# Designing a minibinder for a DUF4326 domain-containing protein

The target is a DUF4326 domain-containing protein, shown here as what may be a single domain: MRLPIRIQRRRARGWRMPAHTKYVGRGSLYGNPYRVARSARELEEGGELVVASADEAVARYREWIEQTREGRFVASCAARNLWGLDLACWCKLDQPCHADVLLEIANPRGEDEFKNRYYRMWDRE

The starting binder has 66 residues: GEREREREIRRAAYRSAQAIKDLSIDEQADLYLAIVEVASKEYGEDSDDLNKFESEVALFVFKGSR

The predicted pose of the binder on its target:
């Protein structure tokens, strides 16, 4: 039982989503609303959801998770449903990706503290 | 066709979102995930239709774009 990892989803013929893997890229619940601009023009014209770098996109995702009701909902789903799963996105594995944030949420260091809080909130129902 | 299928997914997502609204965040997550589990049996795990359903439910609950 290894720690969960990021998986790069690929377009290549024959590629299939591995077992015990959840897609967390665009078009899914877990998708990052922030994206990296493809050009200087897009950065200037793309609005608040278009950012300059992958590091910024991830930092903004982390803030969004913490500061918005939708982000907190996504985090709650991740804590409940992504524990132990590998997470797939289109991002290259050597680049920052919001999937790293989701891995942290779903599989926290000091796992007992986050899961105990999660389970206690759930069990109090 | 595909347009009719997309409309059906949106309608199902809207009904699901109405059941989820006005609950606490954790209750919303619990009910949402239960609904998604049932939907995964109908649409297929990791299908485009399931991903669409998941996204549309969240959209209707929060009334924001993603």
């Amino acid at each position: 039982m290894r720690l969960p990892i990021r998986i790069q989803r690929r377009r290549a013929r024959g590629w299939r989503m591995p077992a015990h893997t959840k897609y967390v890229g665009r078009g899914s619940l877990y998708g990052n609303p922030y994206r990296v601009a493809r050009s200087a023009r897009e950065l200037e014209e793309g609005g608040e959801l278009v950012v300059a770098s992958a590091d910024e996109a991830v930092a903004r995702y982390r803030e969004w998770i913490e500061q918005t009701r939708e982000g907190r909902f996504v985090a709650s789903c991740a804590a409940r449903n992504l524990w132990g799963l590998d997470l797939a996105c289109w991002c290259k594995l050597d680049q920052p990706c919001h999937a790293d944030v989701l891995l942290e949420i779903a599989n926290p260091r000091g796992e007992d503290e986050f899961k105990n809080r999660y389970y206690r909130m759930w069990d109090r129902e | 066709g595909e347009r009719e299928r997309e409309r059906e997914i949106r309608r199902a997502a809207y009904r699901s979102a109405q059941a989820i609204k006005d609950l606490s965040i954790d209750e919303q997550a619990d009910l949402y995930l239960a609904i998604v589990e049932v939907a995964s049996k109908e649409y297929g795990e990791d299908s485009d239709d399931l991903n669409k359903f998941e996204s549309e439910v969240a959209l209707f609950v929060f009334k924001g774009s993603r």

The site on the target combines a helical surface (R69, E70, R72, F73, V74, S76, C77, R80 and N81), a loop running from G27 to Y30, and K22 on a strand. The binder meets it mainly through helices 2 and 3.

All structures and binding outcomes described here are computed, and none comes from a measurement. Each candidate adds script-chosen mutations to the parent sequence, meaning the best design so far.

1. The candidate changes I to A at position 25, E to D at 27 and L to F at 33, all in helix 2. Binder I25 rests against target R69, R72 and F73, binder E27 lies near the like-charged target E125, and binder L33 meets target C77, R80 and N81. Predicted binding is reduced, and no reliable pose emerges. Lost packing at 25 or crowding at 33 could be responsible.

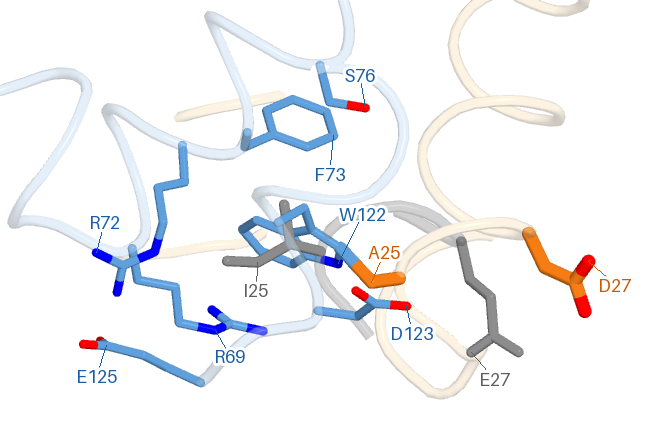
I to A at 25 and E to D at 27 (old side chains gray, new orange), with target R69, R72, F73 and E125 (blue). These views use one predicted model apiece and draw its polar contacts as dashes; the discussion ignores those that don't recur across predictions.

2. Q becomes M at position 28 in helix 2, and N becomes E at 51 in helix 3. Binder Q28 hydrogen-bonds to target R69 and touches F73, while binder N51 grazes target Y23, G27 and S28. Computed binding goes up, making this the parent sequence. The methionine keeps the F73 contact, the glutamate meets Y23, and binder K21 gains a backbone hydrogen bond to R69, although binder L33 loses target C77 and R80. A nonpolar neighbor may suit the F73 ring, but neither mutation is tested alone.

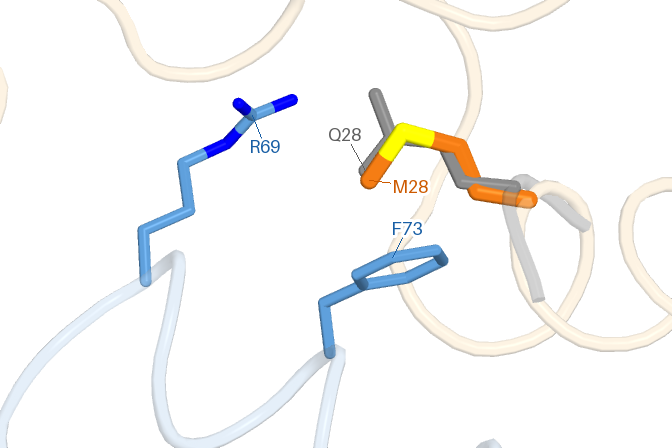
Q to M at 28, with target R69 and F73.

3. The mutations are L to A at position 31 in helix 2 and A to F at 58 in helix 3. Binder L31 has no lasting target contact, and A58 only brushes target L29 and E70. The candidate scores below the parent sequence. Yet the new ring reaches target L29, E70, F73 and V74, and binder L33 regains its lost contacts. These gains do not explain the result; perhaps removing L31 weakens the binder's own packing.

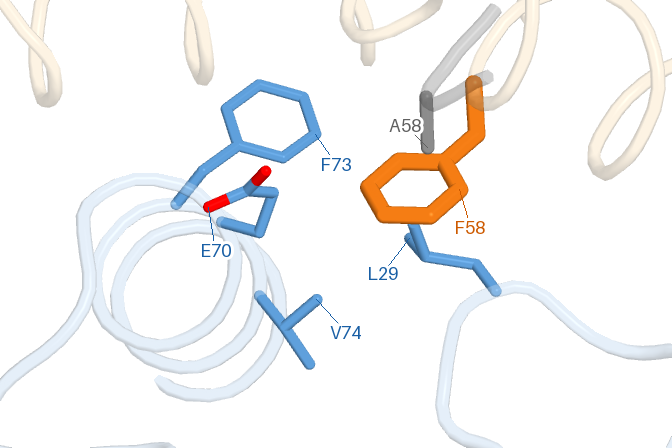
A to F at 58, with target L29, E70, F73 and V74.

4. Here E changes to Y at position 45, a loop residue off the interface, and F to L at 62, where helix 3 lies against target R69, E70 and F73. Predicted binding is sharply reduced, with no dependable pose. Losing the ring may cost packing in this particular sequence, though the two mutations cannot be separated.

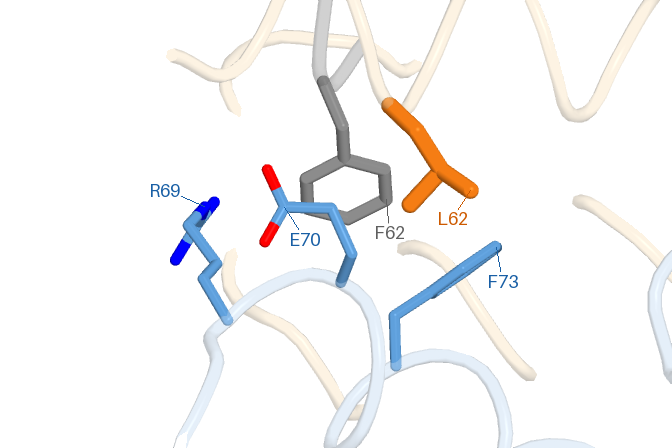
F to L at 62, with target R69, E70 and F73.

5. Helix 3 takes E to F at position 54, A to F at 58 and F to A at 60. Binder E54 forms a salt bridge with target K22, binder A58 skims target L29 and E70, and binder F60 has no stable target partner. Predicted binding is improved, and all three mutations carry forward. The binder shifts: its F58 meets target F73, its E51 takes over the K22 bridge, and its L33 returns to target C77 and R80. Positions 54 and 60 lie off the interface, and a few contacts lapse, including binder K21's hydrogen bond. Given candidate 3, the value of F58 seems to depend on its surroundings.

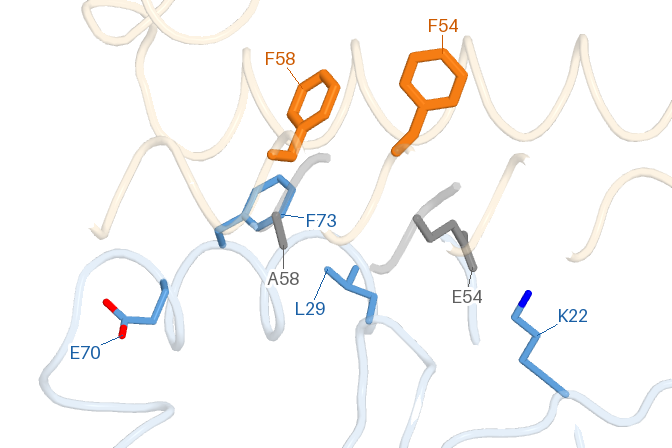
A to F at 58 and E to F at 54, with target K22, L29, E70 and F73.

6. This candidate changes A to F at position 34, F to L at 62 and G to A at 64. Of these, only binder F62 steadily touches the target, at R69, E70 and F73. The candidate scores above the parent sequence and replaces it. Leucine keeps those partners, while binder L59 and K63 gain contact with target E70. The same leucine appears in candidate 4, so its fit may depend on the shifted pose or the accompanying mutations.

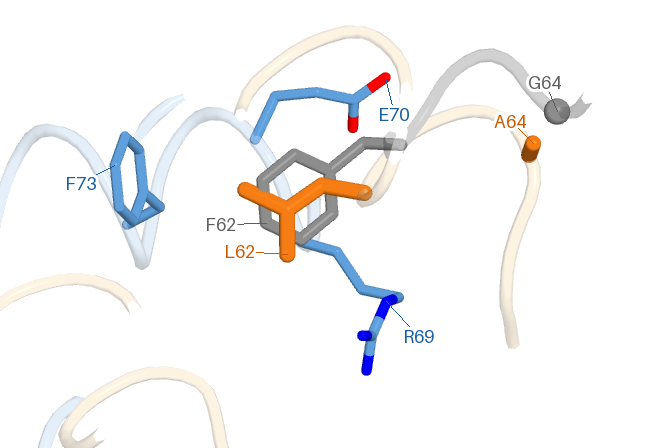
F to L at 62 and G to A at 64, with target R69, E70 and F73.

7. D becomes E at position 26, A becomes H at 29 and E becomes V at 51. Binder D26 hydrogen-bonds to target S76 and pairs with R80, binder A29 nestles against target F73, S76 and C77, and binder E51 bridges to target K22. Computed binding goes down steeply, leaving no trustworthy pose. Histidine may be too large for the alanine's space, and valine cannot form a salt bridge.

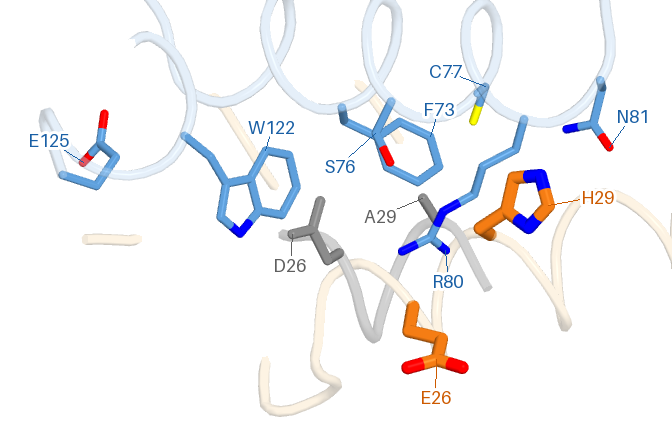
A to H at 29 and D to E at 26, with target F73, S76, C77 and R80.

8. The mutations are I to L at position 25, D to H at 26 and L to F at 59. The old residues touch, respectively, target R72 and F73, target S76 and R80, and target L29, E70 and F73. Predicted binding is reduced. Binder L25 now meets target E125 instead, and binder H26 hydrogen-bonds to R80 but lacks the salt bridge and S76 bond. These losses plausibly outweigh the reach of binder F59 to target V74.

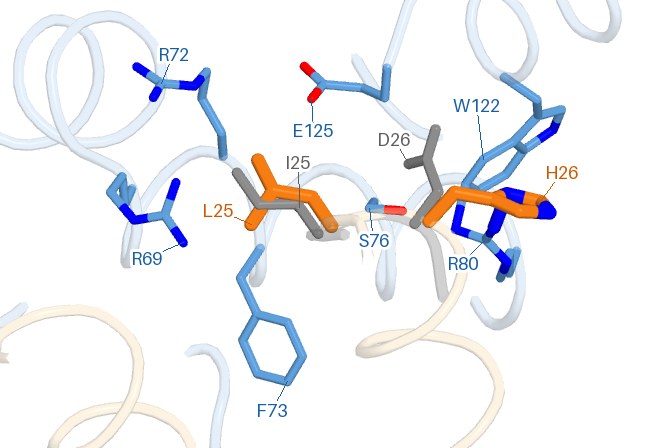
I to L at 25 and D to H at 26, with target R72, F73, S76, R80 and E125.

9. In helix 2, A changes to L at position 39 and K to R at 41, both off the interface. Predicted binding is essentially unchanged, so the parent sequence stays. Neither new residue engages the target. Binder Y32 loses target C77 and binder E51 loses its bridge to target K22, suggesting that these contacts are dispensable here.

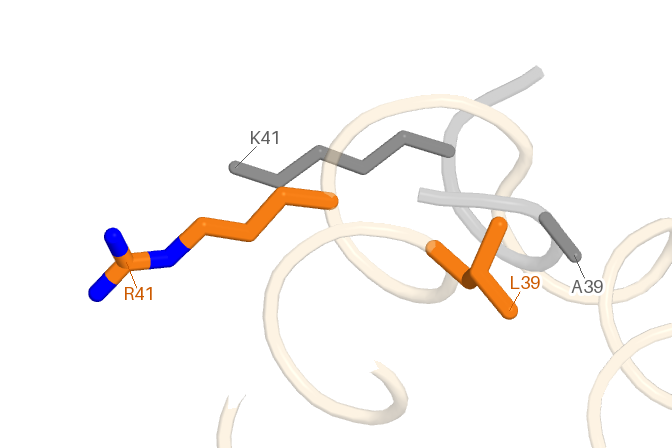
A to L at 39 and K to R at 41, with no target residue close enough to draw.

10. The candidate combines D to L at position 30, L to F at 33 and L to F at 62. Binder D30 forms a salt bridge with target R80, binder L33 touches target C77, R80 and N81, and binder L62 meets target R69, E70 and F73. It scores far below the parent sequence. Position 62 keeps its partners, but 30 and 33 now merely lean on R80, and binder D26 loses its bond to target S76. Disruption around R80 is a likely cause.

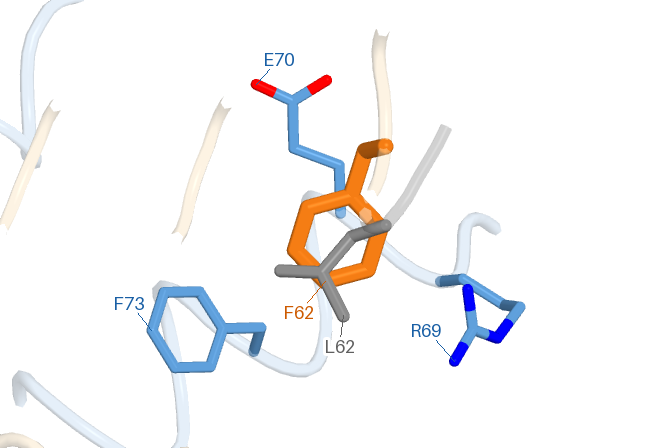
L to F at 62, with target R69, E70 and F73.

11. Here D becomes K at position 30, L becomes Y at 62 and K becomes L at 63. Binder D30 pairs with target R80, while binder L62 and K63 both touch target E70, the leucine also reaching R69 and F73. Computed binding goes far down, and the pose is uncertain. Lysine could repel R80, and tyrosine may crowd its neighbors.

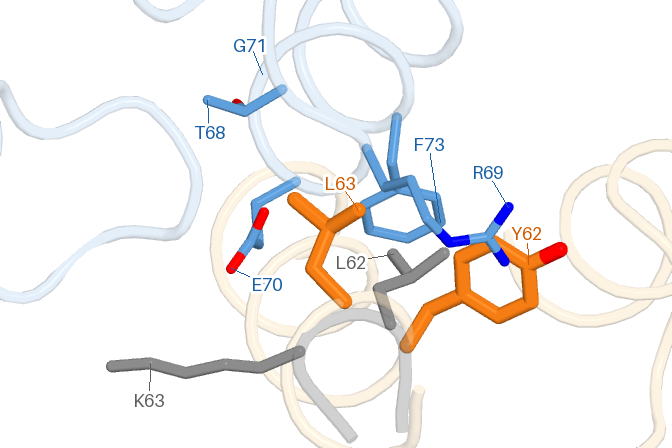
L to Y at 62 and K to L at 63, overlaid on the parent pose near target R69, E70 and F73.

12. The mutations are I to T at position 25, K to Q at 52 and R to M at 66. Binder I25 lies against target R72 and F73, binder K52 hydrogen-bonds to the backbone of target G27, and the binder's terminal R66 grazes target R69. Predicted binding is reduced. Threonine keeps its partners and adds R69, which also gains backbone hydrogen bonds from binder K21 and L23. However, glutamine only brushes G27, and methionine makes no lasting contact. The lost G27 bond or a polar group beside F73 may be the cost.

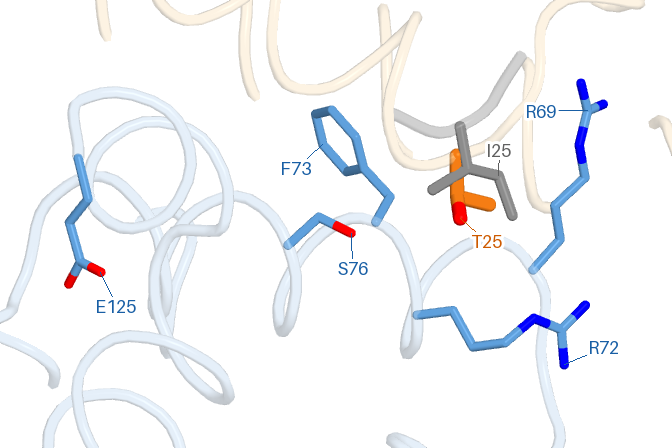
I to T at 25, with target R69, R72 and F73.

13. Y changes to F at position 32, L to I at 62 and S to H at 65. Binder Y32 touches target L29, F73 and C77, binder L62 meets target R69, E70 and F73, and binder S65 hydrogen-bonds to R69. The candidate scores far below the parent sequence and cannot be placed reliably. Isoleucine's branching near the backbone may fit poorly, or histidine may disrupt the R69 bond.

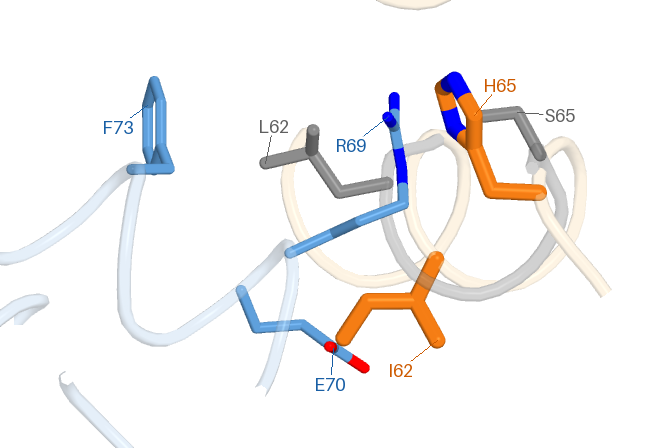
L to I at 62 and S to H at 65, overlaid on the parent pose near target R69, E70 and F73.

14. This candidate changes D to E at position 26, Y to F at 32 and V to E at 57. Binder D26 engages target S76 and R80, binder Y32 touches target L29, F73 and C77, and binder V57 is off the interface. Predicted binding is about unchanged, and the mutations are not kept. Binder F32 preserves the packing, so the hydroxyl seems unnecessary. Binder E26 barely reaches its partners, a loss perhaps offset by a new salt bridge from binder D48 to target K22. Tolerance here shifts suspicion toward the other mutations in candidates 7 and 13.

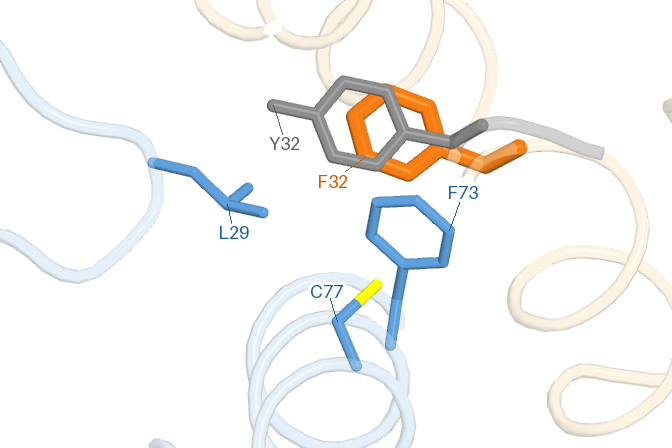
Y to F at 32, with target L29, F73 and C77.

15. E becomes Y at loop position 45, while in helix 3 D becomes L at 49 and L becomes F at 50. None of the old residues steadily contacts the target. Computed binding goes up, and this becomes the parent sequence. The new residues also stay off the interface. Elsewhere, binder K21, A29 and E51 gain target R69, R80 and S28, respectively, as some other packing contacts lapse. The effect is probably indirect, and the contacts offer no clear explanation.

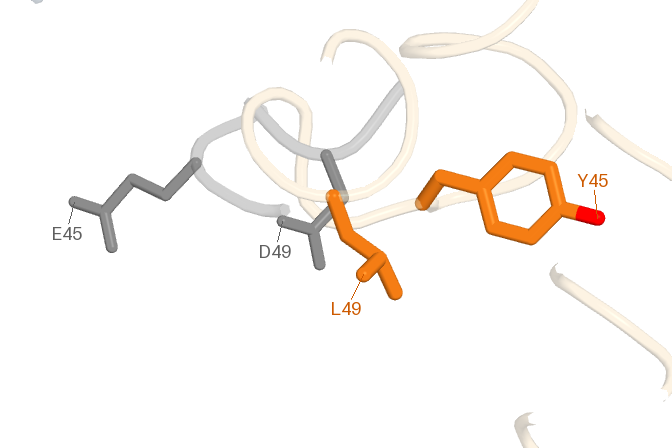
E to Y at 45 and D to L at 49, with the old binder overlaid on the new pose and no target residue nearby.

16. The mutations are A to E at position 29, S to A at 55 and L to V at 59. Binder A29 sits among target F73, S76, C77 and R80. Binder S55 and L59 both touch target L29, with position 59 also reaching target F73 and V74. Predicted binding is greatly reduced, with no credible pose. Glutamate probably brings bulk and charge into a tight space, while the smaller helix 3 residues may lose packing.

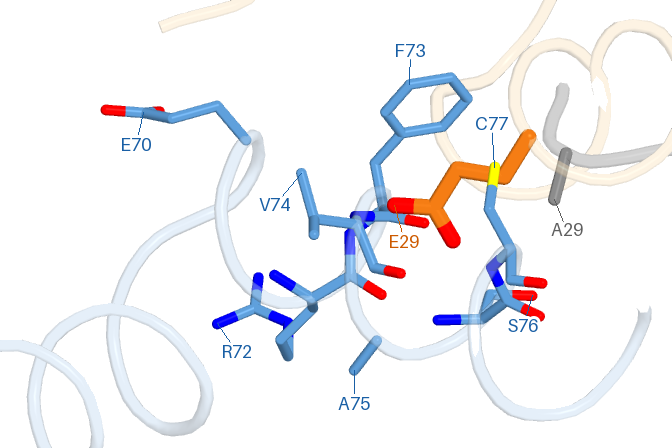
A to E at 29, overlaid on the parent pose near target F73, S76 and C77.

The best design is candidate 15, which also carries the mutations of candidates 2, 5 and 6. Its interface is confidently modelled, and predicted binding is greatly improved over the start.

Its sequence is: GEREREREIRRAAYRSAQAIKDLSIDEMADLYLFIVEVASKEYGYDSDLFEKFFSEVFLAVLKASR

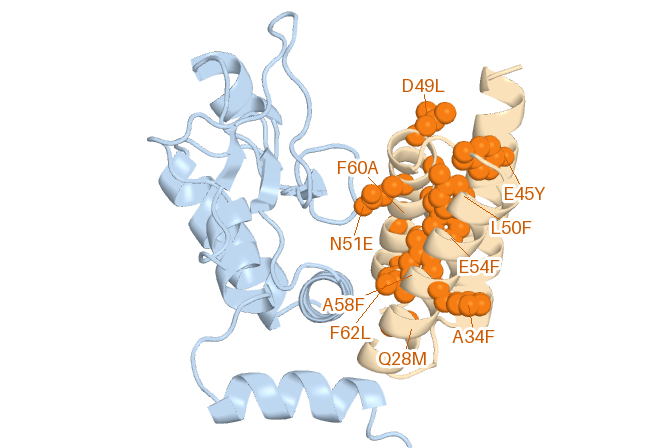
The final complex, with the target pale blue, the binder pale orange and side chains that differ from the start as orange spheres.

The predictions favor a largely nonpolar surface around target F73, supplied by binder I25, M28, A29, Y32, F58, L59 and L62. Position 29 appears to need a small side chain, 32 accepts either Y or F, and leucine suits 62 in the later pose. Beside this patch, binder L33 covers target C77, R80 and N81.

Around the rim, they favor complementary polar groups: acidic binder D26 and D30 at target R80, binder E51 near target K22, and hydrogen bonds from binder K52 to target G27 and from binder K21 and S65 to target R69.

The predictions disfavor candidates with bulk or charge at 29, loss of the acid at 30, phenylalanine at 33, or A, L or T at 25. Each of these comes with other mutations, so the preferences remain inferences, and positions away from the interface can also change predicted binding.